Scientist: A single tyrosine is the only aromatic residue in a mostly helical site on our target, a DUF6074 family protein from Agrobacterium. The binder is an 89-residue miniprotein.

The target sequence is MNSPPSECEIIVFPPSRQIGKARRLAELMIPLQIKEERKRAASYYSRQRDRFDIQMIAAGYSLERRKAELGLFEETLAIEMGRFVVKLAKQKKAEKAKQDERERVQE

The starting binder is DEEEEKEELFKEVMNVIIDFIEKNSDLSDSPKDELIEKLYKIFKRYSPEIAEEVLESLMKKVSKGKEPGGNFYIKLVLVEVLFKILNDI

The two are predicted to dock like this:
Amino acid sequence: MNSPPSECEIIVFPPSRQIGKARRLAELMIPLQIKEERKRAASYYSRQRDRFDIQMIAAGYSLERRKAELGLFEETLAIEMGRFVVKLAKQKKAEKAKQDERERVQE
Amino acid sequence: DEEEEKEELFKEVMNVIIDFIEKNSDLSDSPKDELIEKLYKIFKRYSPEIAEEVLESLMKKVSKGKEPGGNFYIKLVLVEVLFKILNDI
């Protein structure tokens, strides 16, 4: 018996189930939002949204279903962006602690 | 005491968001910076722990809008406010 399918499987999942995609998109957008490059962040989002819409049209989704799927994906994306912001704040604090320890040792 | 602070913060922020939406019929062209700064000033008056918890609740609640772009706009504002709060440290 071969291994079970994974997120890397070529099977196309509905956008609402693509948590990994939402996470990767958040990791692209948040640094741009932080640098106040909001147009670039919006461009990453709109290109992903367009790709999902094309895929769903090709799969025969109704307009209402496509709106529902995109809405759910946006909810997941917002959650992942919030989590990534917290992660970055924790990393900044840890890096500060390492720098302070290094300076103390060099005394 | 803490629960009362969370409810007060939640209500105050929701009122600001609702007022902003009523004054700005086309959110896609609205200045995000004004809303971000106004919300940031409100959240700054509370501890970071309370602010973060209420922000998370607000992001879930704002999902009820009919227009996906409108809901997403407000969620992006809330994410930026969260970042500003965490950067104050």

Colleague: The structures here are computer models, and every effect on binding is predicted from them rather than measured. Each replacement is made in the best binder so far, which we call the template.

Scientist: What happens with Lys66Arg, in a binder loop?

Colleague: The starting design has no reliable docked position, so Lys66 has no known partner. The variant is predicted to bind more tightly and becomes the template. Arg66 makes no lasting contact with the target, so the contacts leave the gain unexplained.

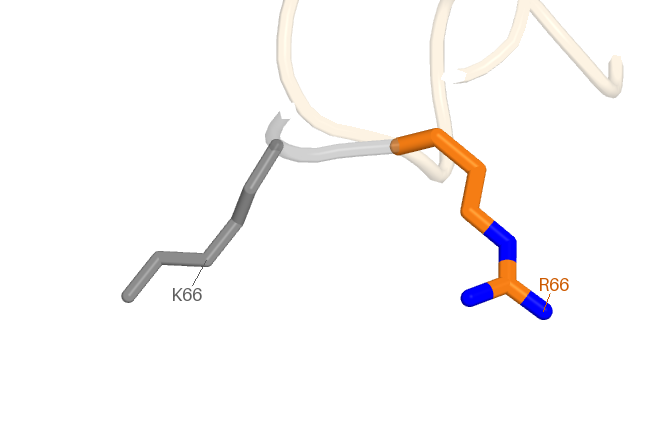
Lys66Arg, with no target residue near enough to draw; close-ups show old side chains in gray, new ones in orange and target residues in blue. Here and below, any dashes link polar atoms that lie close in one sampled model; the text counts only contacts that most of the models share.

Scientist: What about Phe72Arg, in the binder's fourth helix?

Colleague: Phe72 rests against the target's Met29, Tyr45 and Leu77. The variant is predicted to bind far more weakly, and the model cannot place it with confidence. That largely greasy patch probably accommodates a charged side chain poorly.

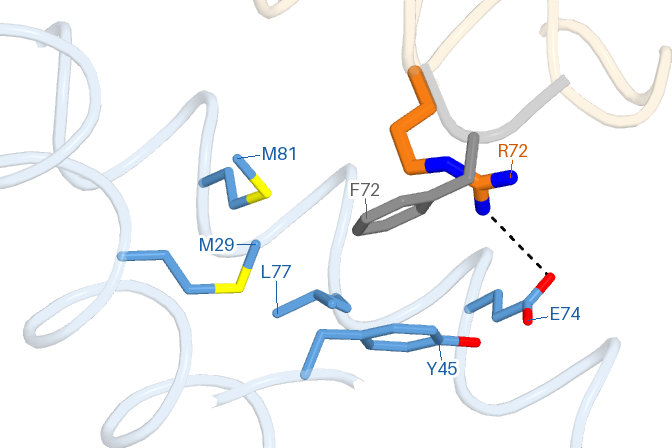
Phe72Arg with target Met29, Tyr45, Glu74, Leu77 and Met81.

Scientist: And Lys75Leu/Glu80Gln, on the same helix?

Colleague: Lys75 grazes the target's Glu74, Glu75 and Ala78. Glu80 lies against target Gln33, hydrogen bonds to it and forms a salt bridge with Arg38. The pair is predicted to bind more weakly, with no dependable pose. Two charges disappear together, so this variant cannot say which matters.

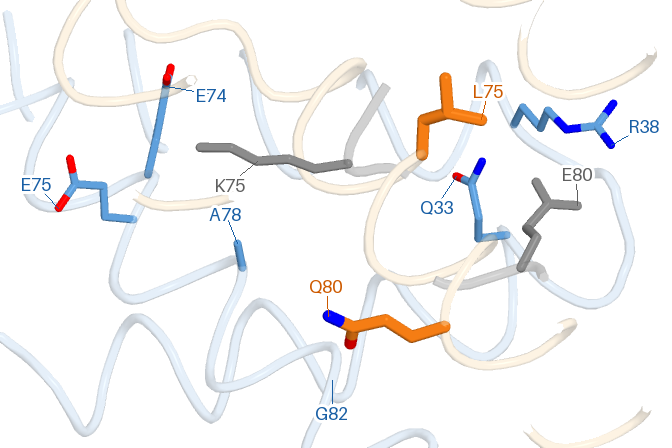
Lys75Leu/Glu80Gln laid onto the template's pose, with target Gln33, Arg38, Glu74, Glu75, Ala78 and Gly82.

Scientist: How does Lys75Leu fare alone, given that light contact with two target glutamates and an alanine?

Colleague: It is predicted to bind more weakly, and its placement is uncertain. Even a glancing lysine may help by offering positive charge near an acidic surface, which leucine cannot do.

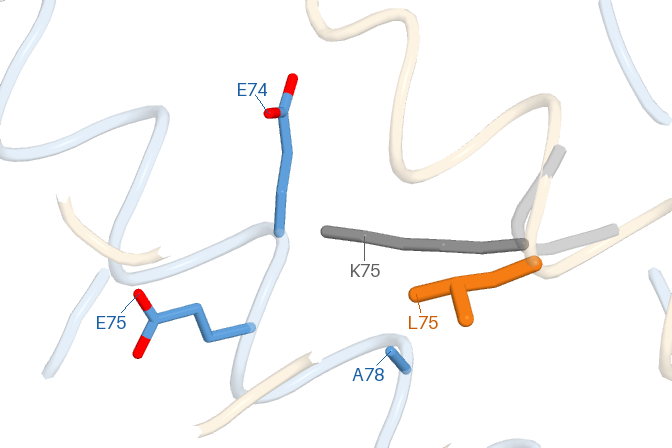
Lys75Leu with target Glu74, Glu75 and Ala78.

Scientist: What does Asp29Val/Pro68Ser do?

Colleague: Both sit in binder loops. Asp29 has no steady partner, and Pro68 only brushes target Glu74. This variant is predicted to bind more weakly and has no clear pose. Such sparse contacts explain little, though losing a rigid proline could loosen its loop.

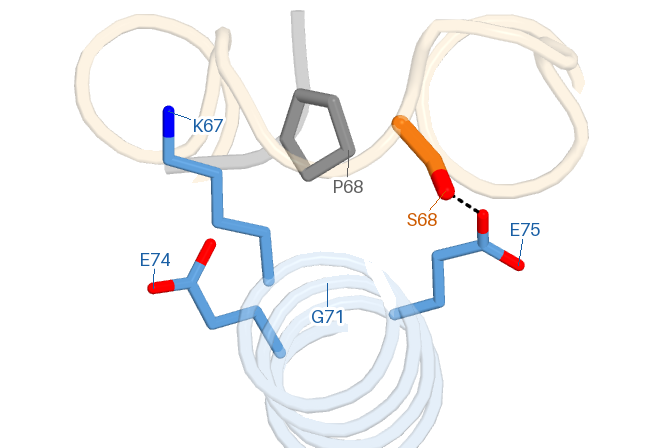
Pro68Ser with target Lys67, Gly71, Glu74 and Glu75.

Scientist: How about Glu80Gln/Phe83Tyr?

Colleague: Glu80 engages the target's Gln33 and Arg38, while Phe83, a turn farther along, leans on its Ile34 and Val85. The combination is predicted to bind more weakly, and its docking is unresolved. The lost charge, the added hydroxyl or both could be responsible.

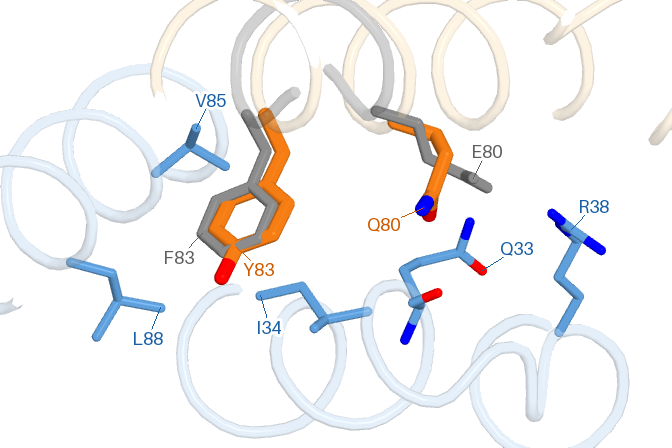
Glu80Gln/Phe83Tyr with target Gln33, Ile34, Arg38, Val85 and Leu88.

Scientist: And Phe83Met/Leu86Val?

Colleague: Phe83 covers target Ile34 and Val85, and the binder's Leu86 meets target Val86 and Ala89. The variant is predicted to bind more weakly, without a trustworthy pose. Both new side chains are still hydrophobic, so shape and reach may matter here, though their separate effects are unknown.

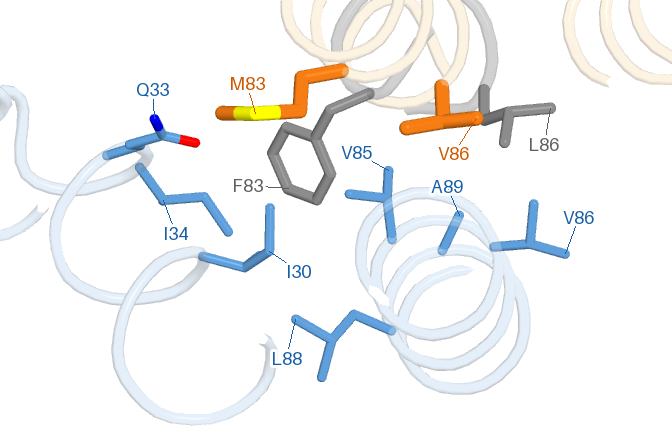
Phe83Met/Leu86Val with target Ile30, Gln33, Ile34, Val85, Val86, Leu88 and Ala89.

Scientist: What does Glu80Gln do by itself, where the glutamate pairs with target Gln33 and Arg38?

Colleague: It is predicted to bind more weakly, and no convincing pose emerges. Glutamine has nearly the same shape and can still hydrogen bond, but it cannot form a salt bridge. That points to the negative charge, and this replacement could account for the losses in both pairs that contain it.

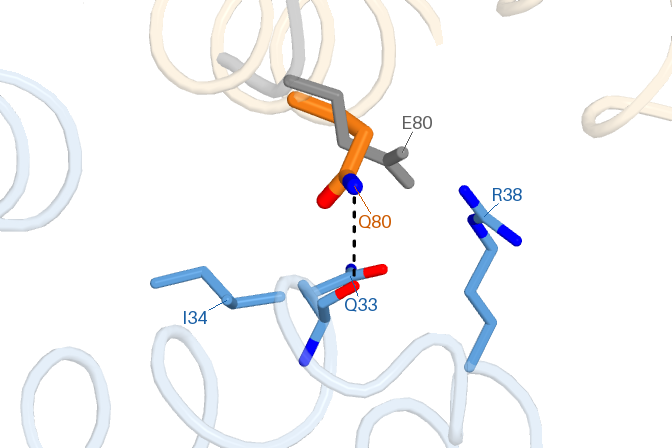
Glu80Gln with target Gln33, Ile34 and Arg38.

Scientist: What happens with Phe83Tyr/Asn87Tyr?

Colleague: Phe83 sits on target Ile34 and Val85. Asn87, near the end of the fourth helix, touches target Lys92 and hydrogen bonds to it. This pair is predicted to bind more tightly, and both tyrosines join the template. Tyr83 keeps the old partners and adds Ala89, while Tyr87 gives up the hydrogen bond and lies against Lys92 and Lys93. The binder's Leu82 also gains contact with target Val86. Aromatic rings can nestle against the hydrocarbon stems of lysines, so broader packing is a plausible reason, but neither replacement can take the credit alone.

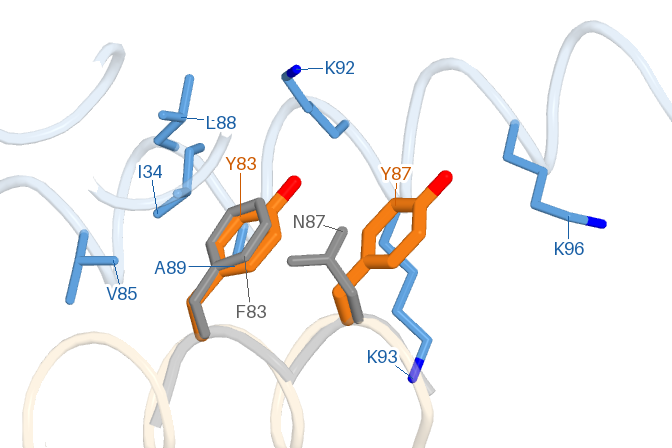
Phe83Tyr/Asn87Tyr with target Ile34, Val85, Leu88, Ala89, Lys92, Lys93 and Lys96.

Scientist: How does Glu80Gln behave on this new template?

Colleague: Glu80 has the same links to target Gln33 and Arg38. Here the variant is predicted to bind much more weakly and lacks a credible pose. The tyrosines apparently cannot make up for the missing salt bridge.

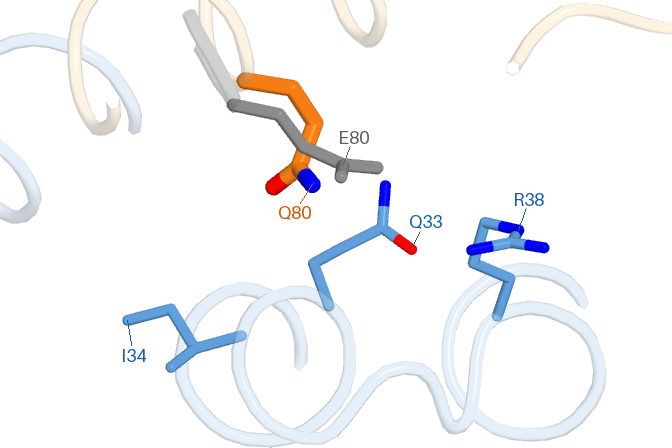
Glu80Gln with target Gln33, Ile34 and Arg38.

Scientist: What about Leu82Phe, also in the fourth helix?

Colleague: Leu82 touches the target's Val85 and Val86. The variant is predicted to bind about as tightly as the template, which stays as it is. Phe82 holds no steady contact, and binder Met59 leaves target Ala78. However, binder Glu56 gains packing with Val86 and a salt bridge to Lys90, and binder Ser63 hydrogen bonds to the Ala78 backbone. The gains and losses may simply cancel.

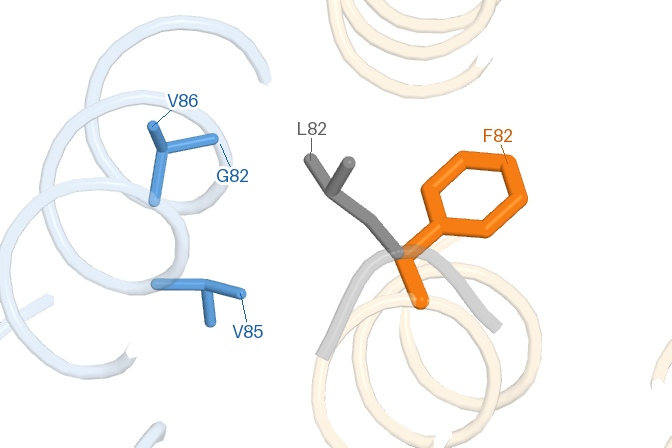
Leu82Phe with target Gly82, Val85 and Val86.

Scientist: And Ile36Leu/Glu80Gln?

Colleague: Ile36, in the binder's second helix, skims target Arg38, the arginine that Glu80 pairs with. The variant is predicted to bind far more weakly, with no settled placement. Glu80Gln alone does the same, so we learn little about Leu36.

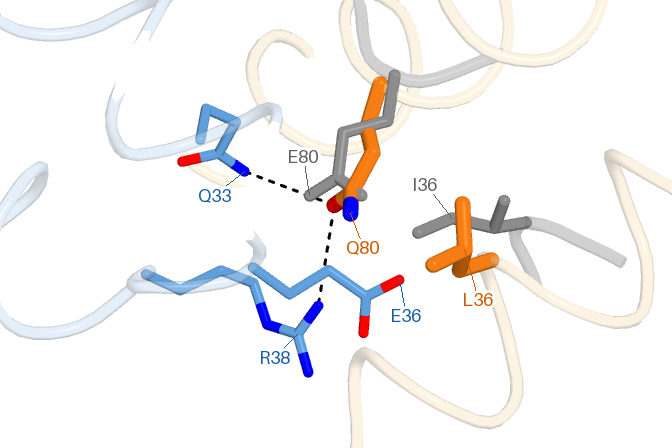
Ile36Leu/Glu80Gln with target Gln33, Glu36 and Arg38.

Scientist: What does Leu76Lys/Tyr83Leu do?

Colleague: Leu76, in the middle of the fourth helix, presses on target Gln33 and Met81, and Tyr83 covers Ile34, Val85 and Ala89. The pair is predicted to bind much more weakly, and the binder shifts. Lys76 only grazes Ala78, and Leu83 keeps just Val85. New contacts form, including a salt bridge from binder Lys75 to target Glu75, but binder Asp33 loses its bridge to Arg38 and Phe72 leaves Leu77. A charge at a packed position and the loss of a ring could both contribute.

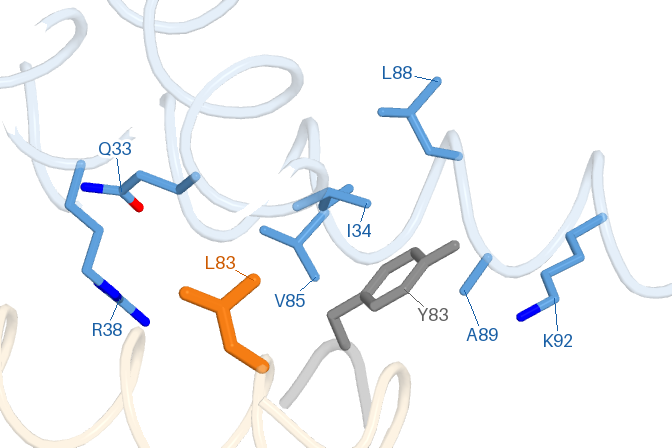
Tyr83Leu with target Gln33, Ile34, Arg38, Val85, Leu88, Ala89 and Lys92.

Scientist: How about Pro68Ala?

Colleague: In this template, the loop proline has no steady contact with the target. The variant is predicted to bind more weakly. Ala68 has no steady contact either, but the backbone of binder Ile89 loses a hydrogen bond to target Lys93, and binder Asp33 no longer sits near the like-charged target Glu36. The effect seems indirect. Proline may stiffen the approach to the fourth helix, which would also fit the earlier variant containing Pro68Ser.

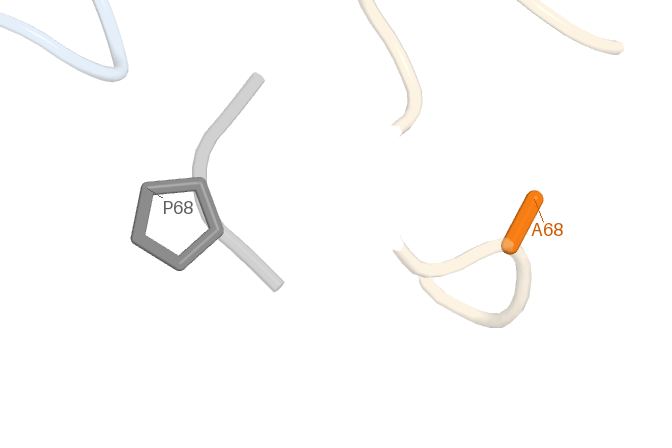
Pro68Ala, with no target residue near enough to draw.

Scientist: And Glu80Leu/Leu86Tyr?

Colleague: Glu80 ties into target Gln33 and Arg38, and Leu86 rests on target Val86 and Ala89. This variant is predicted to bind far more weakly and cannot be docked reliably. Leu80 can make neither of glutamate's polar bonds, and Tyr86 may be too bulky, but the two effects cannot be separated.

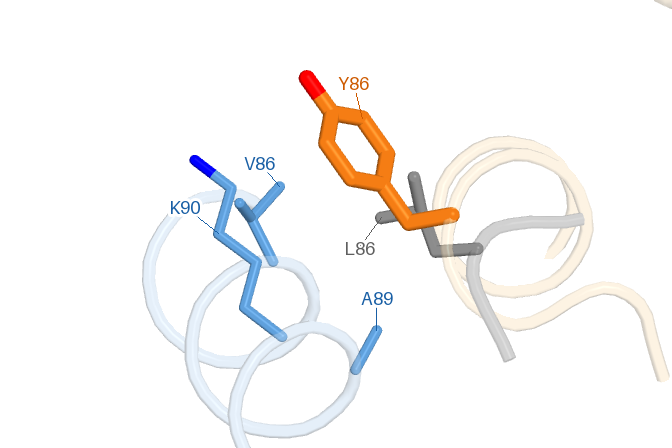
Leu86Tyr with target Val86, Ala89 and Lys90.

Scientist: What happens with Leu86Gly, at that same contact with target Val86 and Ala89?

Colleague: It is predicted to bind much more weakly, leaving the pose in doubt. Glycine removes the hydrophobic side chain and tends to destabilize helices, so packing and helix shape may both suffer.

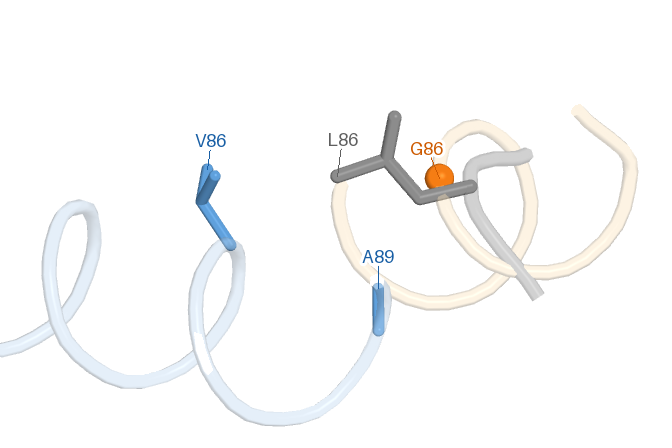
Leu86Gly with target Val86 and Ala89.

Scientist: What about Glu80Tyr, facing target Gln33 and Arg38?

Colleague: That variant is predicted to bind far more weakly, with no well-defined pose. Tyrosine can hydrogen bond and stack against arginine, but like glutamine and leucine it is uncharged. The common thread seems to be the loss of the acid.

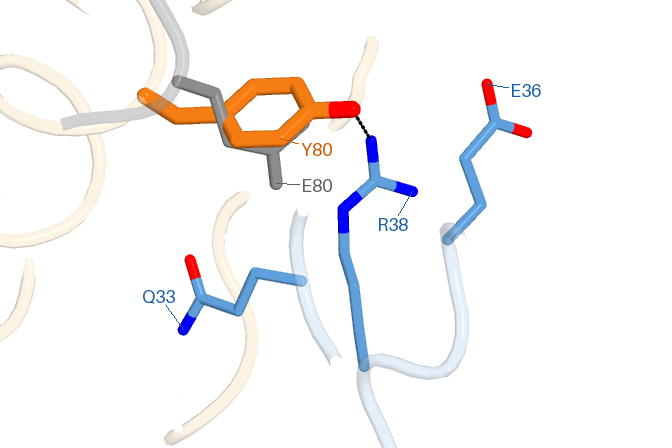
Glu80Tyr with target Gln33, Glu36 and Arg38.

Scientist: And Phe72Val?

Colleague: In this template, Phe72 contacts the target's Tyr45, Glu74, Leu77 and Met81. The variant is predicted to bind far more tightly and becomes the template. Val72 keeps all those partners except Met81. Elsewhere, binder Asp29 gains a salt bridge to target Lys39, Ile36 settles against Arg38, and Tyr73 against Ala42. Binder Asp33 is relieved of its closeness to target Glu36, while Glu80 loses its packing with Gln33 and Leu82 with Val86. A smaller side chain may let the binder seat itself better, and unlike arginine, valine keeps this spot nonpolar.

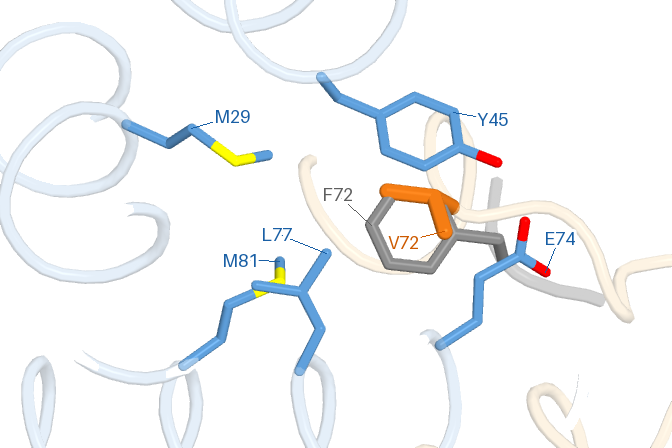
Phe72Val with target Met29, Tyr45, Glu74, Leu77 and Met81.

Scientist: What does Glu80Gln/Leu82Phe do here?

Colleague: Glu80 still bonds to target Gln33 and Arg38, though it now lies near the negative Glu36. Leu82 touches target Val85. The pair is predicted to bind much more weakly. Gln80 keeps the hydrogen bond and escapes the repulsion, but loses the salt bridge. Phe82 reaches both Val85 and Val86, while binder Ile89 loses its backbone bond to Lys93. Since Leu82Phe makes little difference on the previous template, the missing charge is the likelier cause.

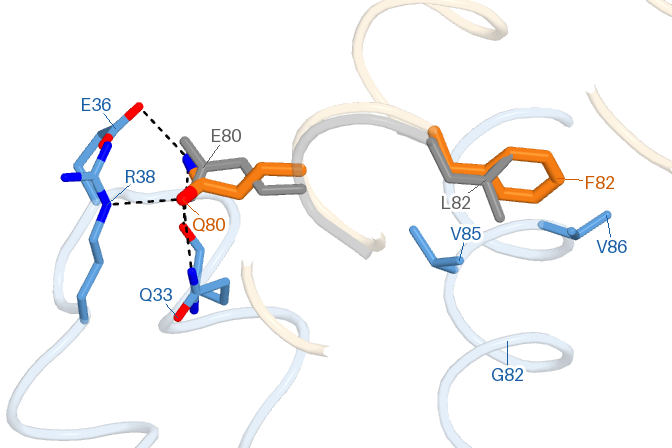
Glu80Gln/Leu82Phe with target Gln33, Glu36, Arg38, Gly82, Val85 and Val86.

Scientist: Which design comes out best overall?

Colleague: It is the one carrying Lys66Arg/Phe72Val/Phe83Tyr/Asn87Tyr. It is predicted to bind far more tightly than the start, and its interface is modelled with confidence.

Its sequence is DEEEEKEELFKEVMNVIIDFIEKNSDLSDSPKDELIEKLYKIFKRYSPEIAEEVLESLMKKVSKGREPGGNVYIKLVLVEVLYKILYDI

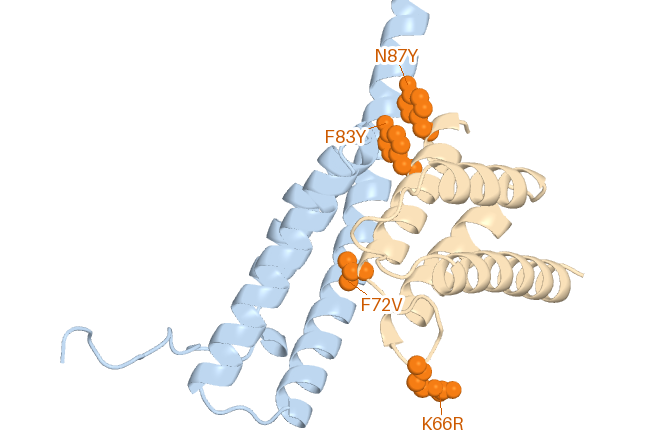
The final complex, with the target pale blue, the binder pale orange and side chains that differ from the start as orange spheres.

Scientist: So what does this target want from a binder?

Colleague: The predictions favor a helix with a mostly hydrophobic face and a well-placed acid. The best-supported feature is binder Glu80, paired with target Arg38 and Gln33. Binder Asp33 and Asp29 add salt bridges to Arg38 and Lys39.

Along the helix, they favor a compact nonpolar residue at binder position 72, against target Tyr45 and Leu77, and leucine at 86, against Val86 and Ala89. Tyrosines at 83 and 87 are favored as a pair, spanning the target's Ile34, Val85, Lys92 and Lys93. Binder Leu76 and Val79 cover target Met81, and Tyr73 hydrogen bonds to Ser46 and Arg49, though none of those three is tested alone. Position 82 tolerates leucine or phenylalanine on the template where that swap stands alone.

The predictions argue against an uncharged residue at binder position 80, arginine at 72, leucine in place of Lys75 and glycine at 86. They also favor keeping Pro68, a reminder that a residue with little contact can still shape the interface.